How does a small helical protein grip a surface that is partly oily, partly charged and partly bare backbone? The target, an antibiotic biosynthesis monooxygenase from a Planctomycetota bacterium, presents aromatic and aliphatic side chains beside a loop and an exposed strand edge. A binder must cover the nonpolar patches without stranding polar groups. All structures and binding outcomes here are computed, not measured.

Target sequence: MRIIIAEMKAAPGKRAQLIDLLNGMLEPSRMEPGCISYRYFFSSEDPDLVHFYEQWQNQAAIDEHFASDHFRDLGVRIPDLIISGPDIRIYDAAPVEPAIS

Starting binder: NEYQKDRLFAVSMLKEFGDPKDPTAIRLLELTSEEAINSNSIEEVEALIAELEEIMRTTDDDNLYLIAVNAKHAYEDKLKELKKAAQ

The binder meets the target through its first and fifth helices. Every change is made to the binder's parent sequence, the best design so far.

Binder Tyr65, in the fifth helix, hydrogen-bonds to target Gln59 and Asp63 and rests against target Phe66 and Ile90. What does Tyr65→Lys do?

Prediction: Computed binding goes down sharply, and no reliable bound arrangement emerges. A flexible, charged chain probably cannot replace a ring that both covers nonpolar surface and positions a hydroxyl.

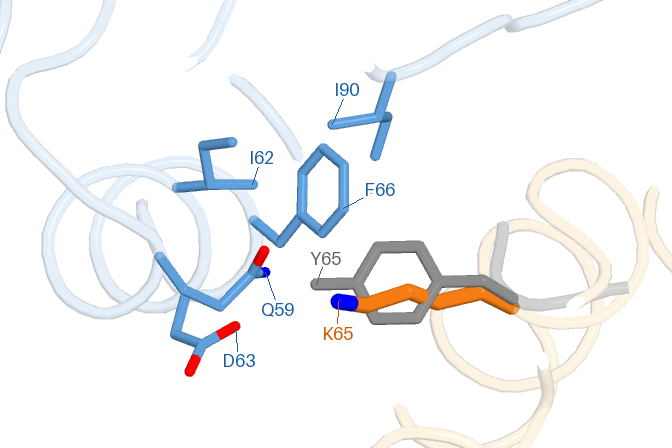
Tyr65→Lys near target Gln59, Asp63, Phe66 and Ile90, with the old side chain gray, the new one orange and target residues blue. The close-ups each come from a single predicted structure, whose polar contacts are dashed; the text goes by what most predictions agree on, which may be fewer bonds.

Binder Asn70, on the same helix, only grazes target Phe71. How does Asn70→Phe fare?

Prediction: The modelled interaction gets stronger. The new ring lies against target Phe71 and Gly75, likely covering nonpolar surface that the short amide leaves open. This variant becomes the parent sequence.

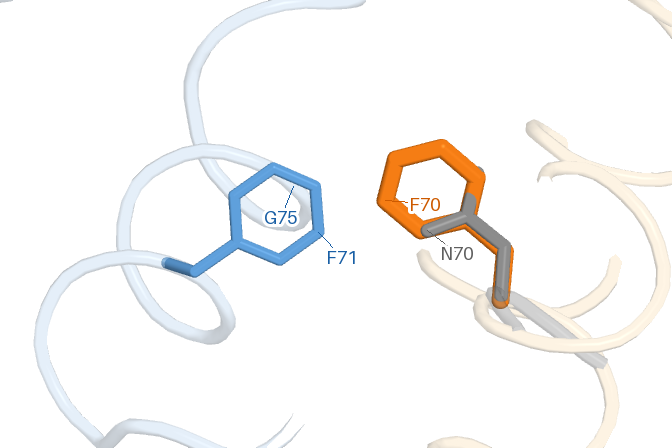
Asn70→Phe beside target Phe71 and Gly75.

Binder His73 hydrogen-bonds to the backbone of target Phe66 and touches target Phe71 and Arg72. What follows from His73→Tyr?

Prediction: Predicted affinity decreases. Tyrosine bonds to the backbone of target Phe66 and Ala67 and contacts Ala67 and Arg72, but leaves Phe71. Binder Glu76 loses its salt bridge to Arg72 while binder Asp6 gains one. These mixed shifts give no clear cause.

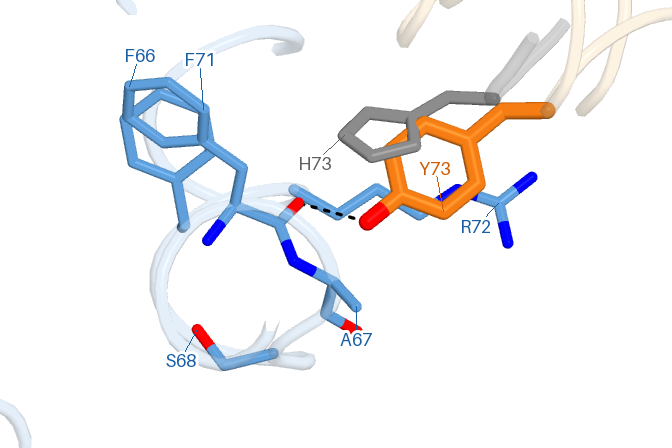
His73→Tyr among target Phe66, Ala67, Phe71 and Arg72.

In the first helix, binder Glu16 leans on target Ser84 and hydrogen-bonds to the backbone of Gly85. What about Glu16→Asn?

Prediction: The change is predicted to destabilize the complex greatly. Asparagine scarcely reaches Gly85, and binder Phe9 and Met13 also lose contacts. Glutamate's reach seems to tether this helix to the target loop.

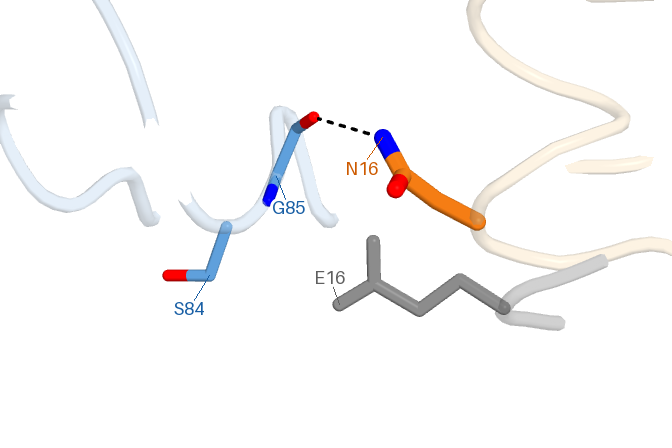
Glu16→Asn next to target Ser84 and Gly85.

Binder Val69 sits against target Phe66. What is the effect of Val69→Phe?

Prediction: Computed binding goes down. The ring touches target Asp63, Phe66 and Ala67, but binder Phe9, Met13 and Tyr65 each give up a contact. Extra bulk here may nudge the binder out of its seat.

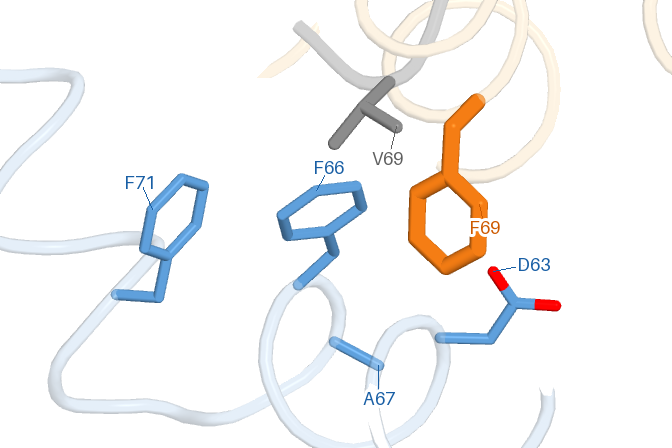
Val69→Phe with target Asp63, Phe66 and Ala67.

Back at binder His73, with its bond to the target backbone and contacts with target Phe71 and Arg72, how does His73→Phe compare?

Prediction: Predicted affinity is essentially unchanged, so histidine stays. Phenylalanine meets target Ala67 and Arg72 without the hydrogen bond, which appears dispensable. The shifts elsewhere match those with tyrosine, hinting that the hydroxyl is tyrosine's liability.

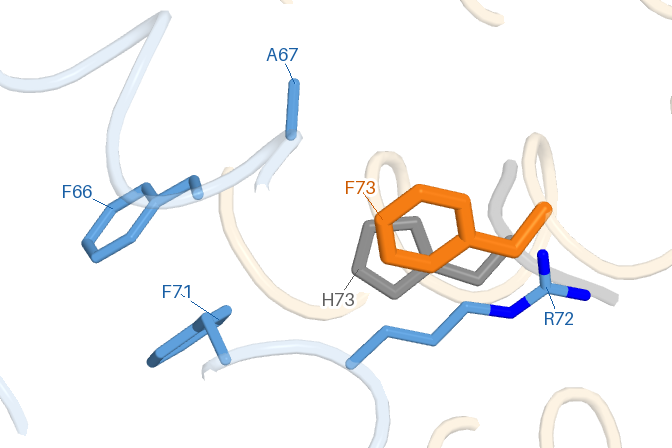
His73→Phe among target Phe66, Ala67, Phe71 and Arg72.

Binder Asp62, in the fifth helix, lies along target strand residues Ile88, Arg89 and Ile90 and hydrogen-bonds to the Ile90 backbone. What does Asp62→Gly do?

Prediction: The modelled interaction gets much weaker. Glycine only brushes Ile88 and Ile90, and the hydrogen bond disappears. The strand edge probably needs a side chain as its partner.

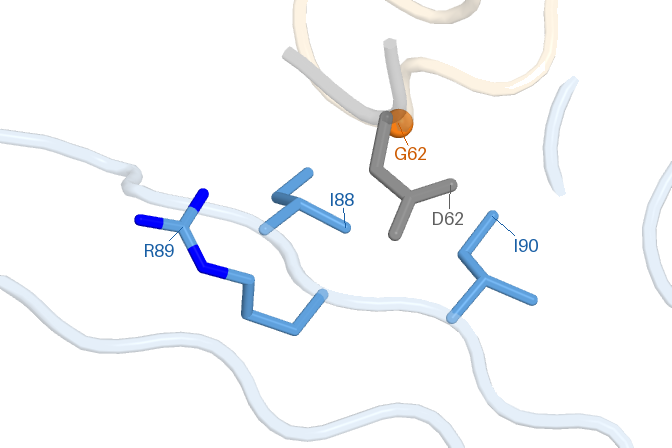
Asp62→Gly opposite target Ile88, Arg89 and Ile90.

What if that same strand-bound aspartate is enlarged, as in Asp62→Tyr?

Prediction: Predicted affinity decreases steeply. Tyrosine hydrogen-bonds to target Gln59 and touches Ile90, but the backbone bond is gone, and binder Tyr65 loses its hold on both residues. The ring apparently competes with its neighbour.

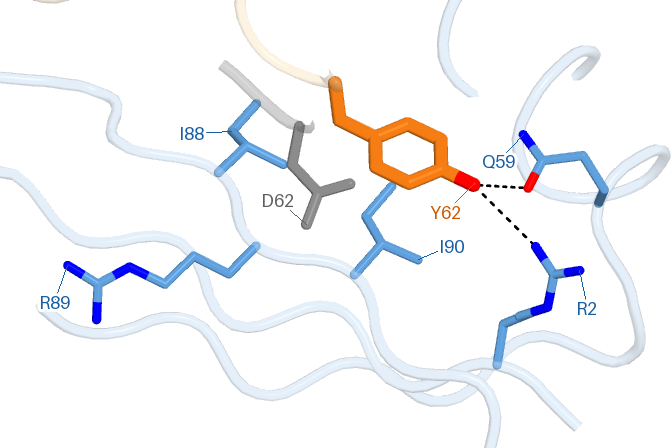
Asp62→Tyr near target Gln59, Ile88, Arg89 and Ile90.

How does Asp62→Ser fare against the same three target strand residues?

Prediction: This change is predicted to destabilize the complex, though less severely. Serine keeps all three contacts and the bond to the Ile90 backbone, while binder Met13, Tyr65 and His73 each shed a contact. It may offer suitable chemistry but fill too little space.

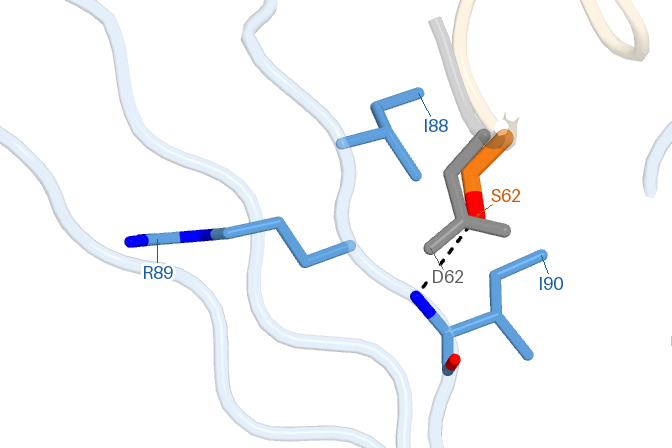
Asp62→Ser opposite target Ile88, Arg89 and Ile90.

Binder Asp62 has two target isoleucines among its contacts. What comes of Asp62→Ile?

Prediction: Computed binding goes down drastically, with no dependable placement of the binder. Isoleucine's side chain cannot hydrogen-bond, so it would likely bury polar backbone groups without satisfying them.

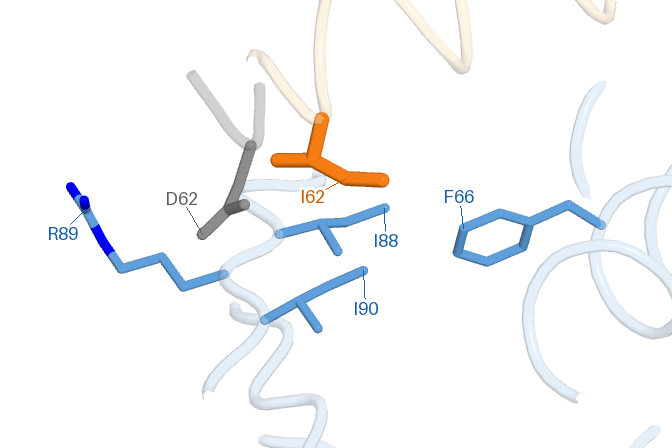
Asp62→Ile near target Phe66, Ile88, Arg89 and Ile90.

Binder Phe17, in the first helix, spans target Gly85, Pro86 and Asp87. What happens with Phe17→Ile?

Prediction: The modelled interaction gets weaker. Isoleucine keeps only a glancing contact with Pro86, suggesting that this stretch prefers a broad, flat ring to a shorter branched chain.

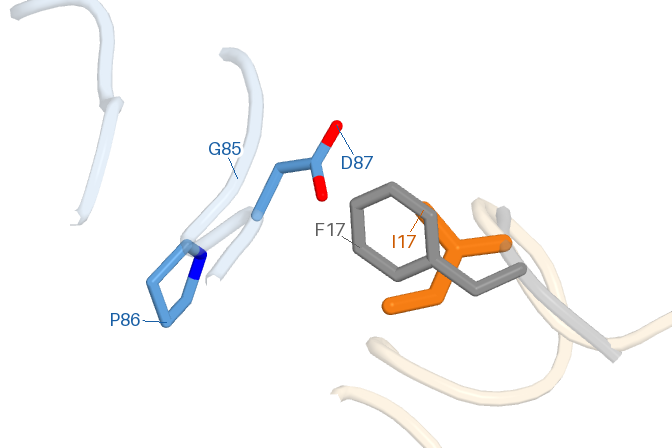
Phe17→Ile over target Gly85, Pro86 and Asp87.

One turn away, binder Met13 touches target Pro86. How does Met13→Ala turn out?

Prediction: Computed binding holds about level, and methionine is retained. Alanine makes no persistent contact, so the methionine seems to add little, perhaps because binder Phe9 and Phe17 also cover Pro86.

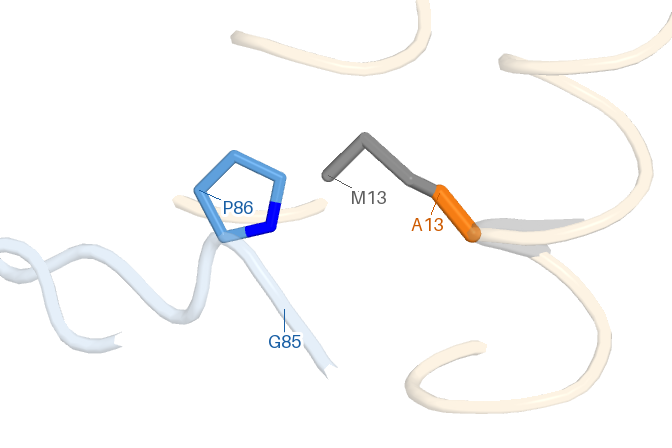
Met13→Ala near target Gly85 and Pro86.

Binder Leu66, in the fifth helix, nestles among target Phe66, Phe71 and Ile88. What does Leu66→His do?

Prediction: Predicted affinity decreases dramatically, and no trustworthy complex is obtained. Histidine's polar nitrogens would probably give up water and find no partners in this oily hollow.

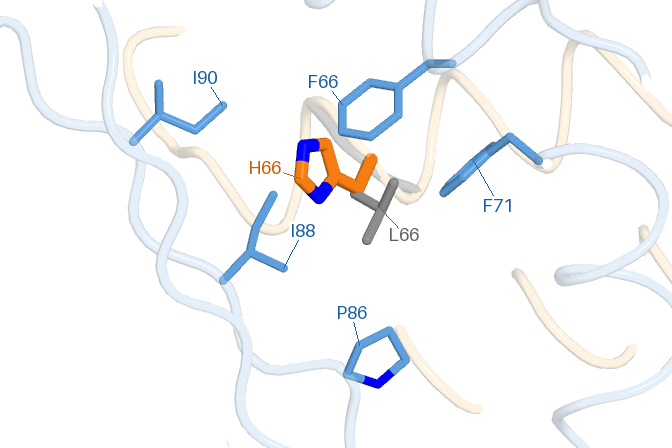
Leu66→His overlaid on the parent's pose, with target Phe66, Phe71, Pro86 and Ile88.

Binder Thr32, in the second helix, has no lasting contact with the target. What is the result of Thr32→Ile?

Prediction: The change is predicted to stabilize the complex, and it joins Asn70→Phe in the parent sequence. Isoleucine also stays clear of the target, and binder Asp77 loses a salt bridge to target Arg72, so the contacts do not explain the gain. An effect on the binder's own fold is possible.

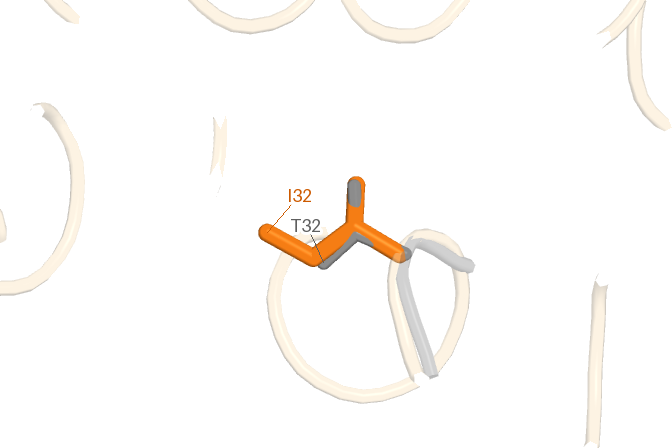
Thr32→Ile, with no target residue close enough to show.

Binder Ile37, in the third helix, likewise lacks a regular target partner. What about Ile37→Met?

Prediction: The modelled interaction stays much the same, and isoleucine remains. Methionine makes no consistent contact either, as might be expected of a conservative swap away from the interface.

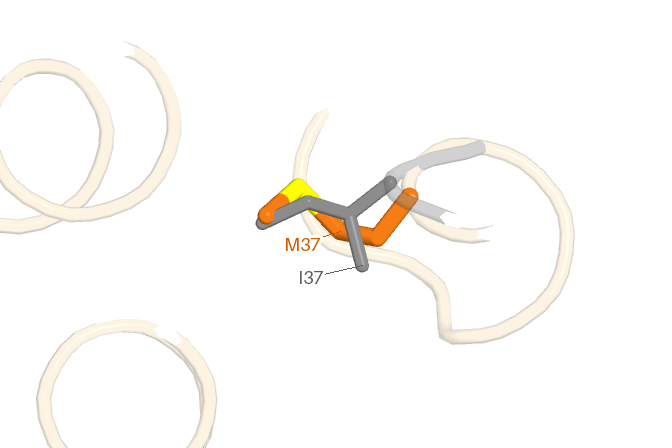
Ile37→Met, with no target residue in drawing range.

Binder Asp6, in the first helix, lightly touches target Gly75 and Val76, near Arg72. How does the charge reversal Asp6→Arg fare?

Prediction: Computed binding goes up. Arginine hydrogen-bonds to the backbone of target Arg72 and lies against Arg72 and Val76. Binder Glu2 gains contact with Val76, and salt bridges join binder Lys5 to target Asp80 and binder Asp77 to Arg72. These gains presumably outweigh having two positive charges close together. The change enters the parent sequence.

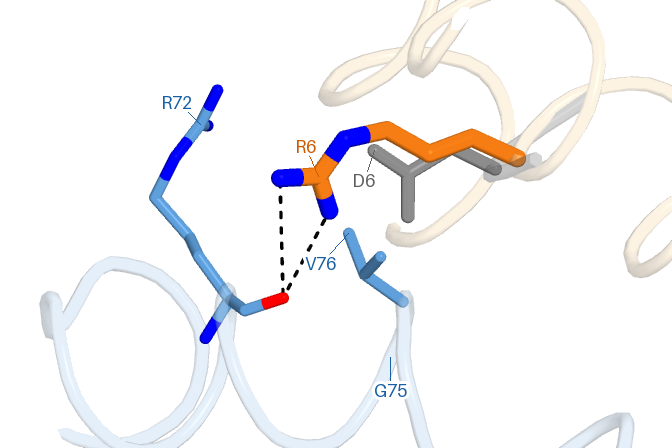
Asp6→Arg beside target Arg72, Gly75 and Val76.

Binder Asp62 still contacts target Ile88, Arg89 and Ile90 and bonds to the Ile90 backbone. What does Asp62→Thr do?

Prediction: Predicted affinity hardly moves, so aspartate is kept. Threonine preserves the three contacts and bonds to the Ile88 backbone instead, though the salt bridge from binder Lys5 lapses. Taken with the other substitutions here, this suggests that modest bulk plus a hydrogen-bonding oxygen matters more than charge.

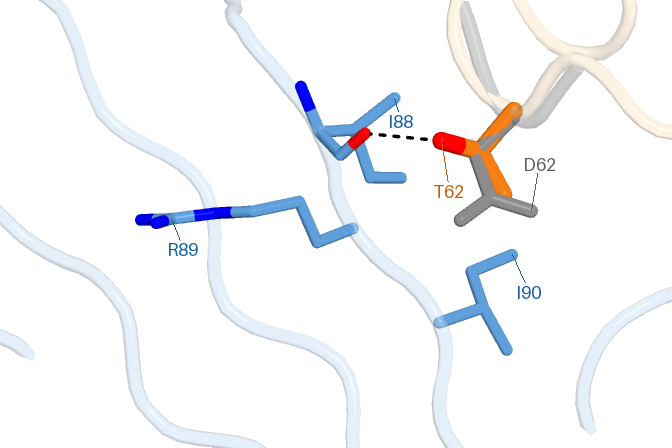
Asp62→Thr opposite target Ile88, Arg89 and Ile90.

Near the binder's N-terminus, Glu2 rests on target Val76. What follows from Glu2→Trp?

Prediction: Computed binding is about the same, and the parent sequence stands. Tryptophan also touches only Val76, so its large ring probably finds little more to cover at this rim.

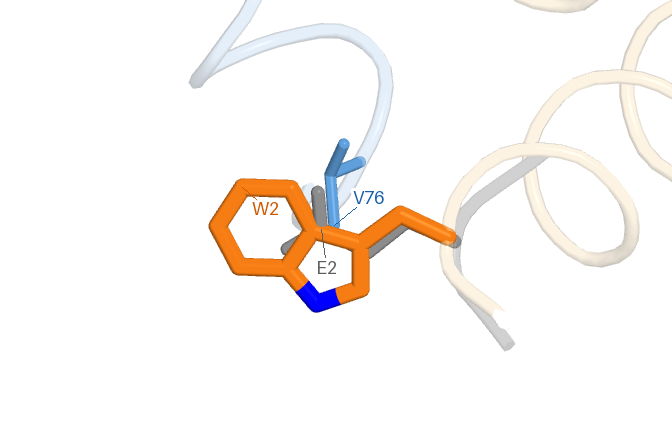
Glu2→Trp next to target Val76.

Binder Leu66 now contacts target Phe66, Phe71, Pro86 and Ile88. How does Leu66→Phe compare?

Prediction: The modelled interaction is neither clearly stronger nor weaker, and leucine stays. Phenylalanine meets the same four residues, while the salt bridge from binder Lys5 drops out. Since this ring fits, histidine's problem is more likely polarity than size.

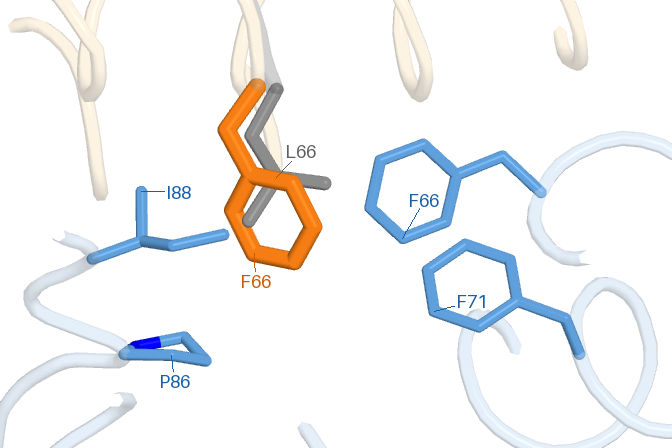
Leu66→Phe among target Phe66, Phe71, Pro86 and Ile88.

The best design overall carries Asp6→Arg/Thr32→Ile/Asn70→Phe. Its predicted affinity is far higher than the starting binder's, and its interface is modelled with confidence.

Final binder: NEYQKRRLFAVSMLKEFGDPKDPTAIRLLELISEEAINSNSIEEVEALIAELEEIMRTTDDDNLYLIAVFAKHAYEDKLKELKKAAQ

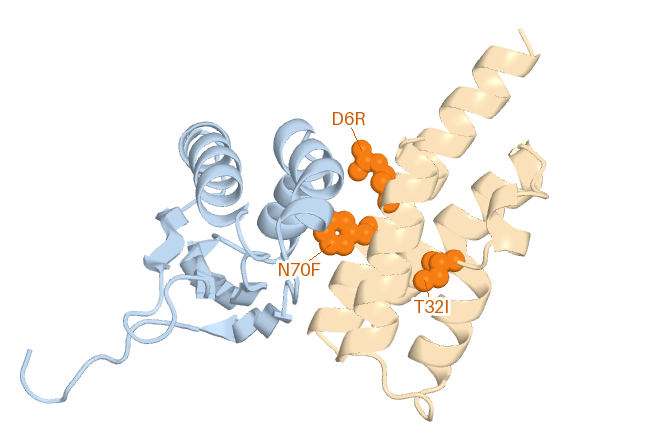
The whole final complex, with the target pale blue, the binder pale orange and the side chains that differ from the start as orange spheres.

For this target, the predictions favor a nonpolar centre: leucine or phenylalanine at binder position 66, phenylalanine at 70 and compact valine at 69, together covering target Phe66, Phe71 and Ile88. Binder Tyr65 adds both a ring and hydrogen bonds beside them. At the target's strand edge, they favor a medium-sized hydrogen-bonding residue at binder position 62, either aspartate or threonine.

Along the first helix, the predictions favor glutamate at 16 to reach the target Gly85 backbone, phenylalanine at 17 to cover Pro86, and arginine at 6 to engage Arg72 and Val76. Isoleucine at binder position 32 is favored for reasons the interface does not reveal, while 2, 13 and 37 tolerate the substitutions tried.

The binder changes to avoid, by these predictions, are lysine at 65, a polar ring at 66, a bulky ring at 69, tyrosine at 73, shorter side chains at 16 or 17, and anything tiny, oversized or purely hydrocarbon at 62.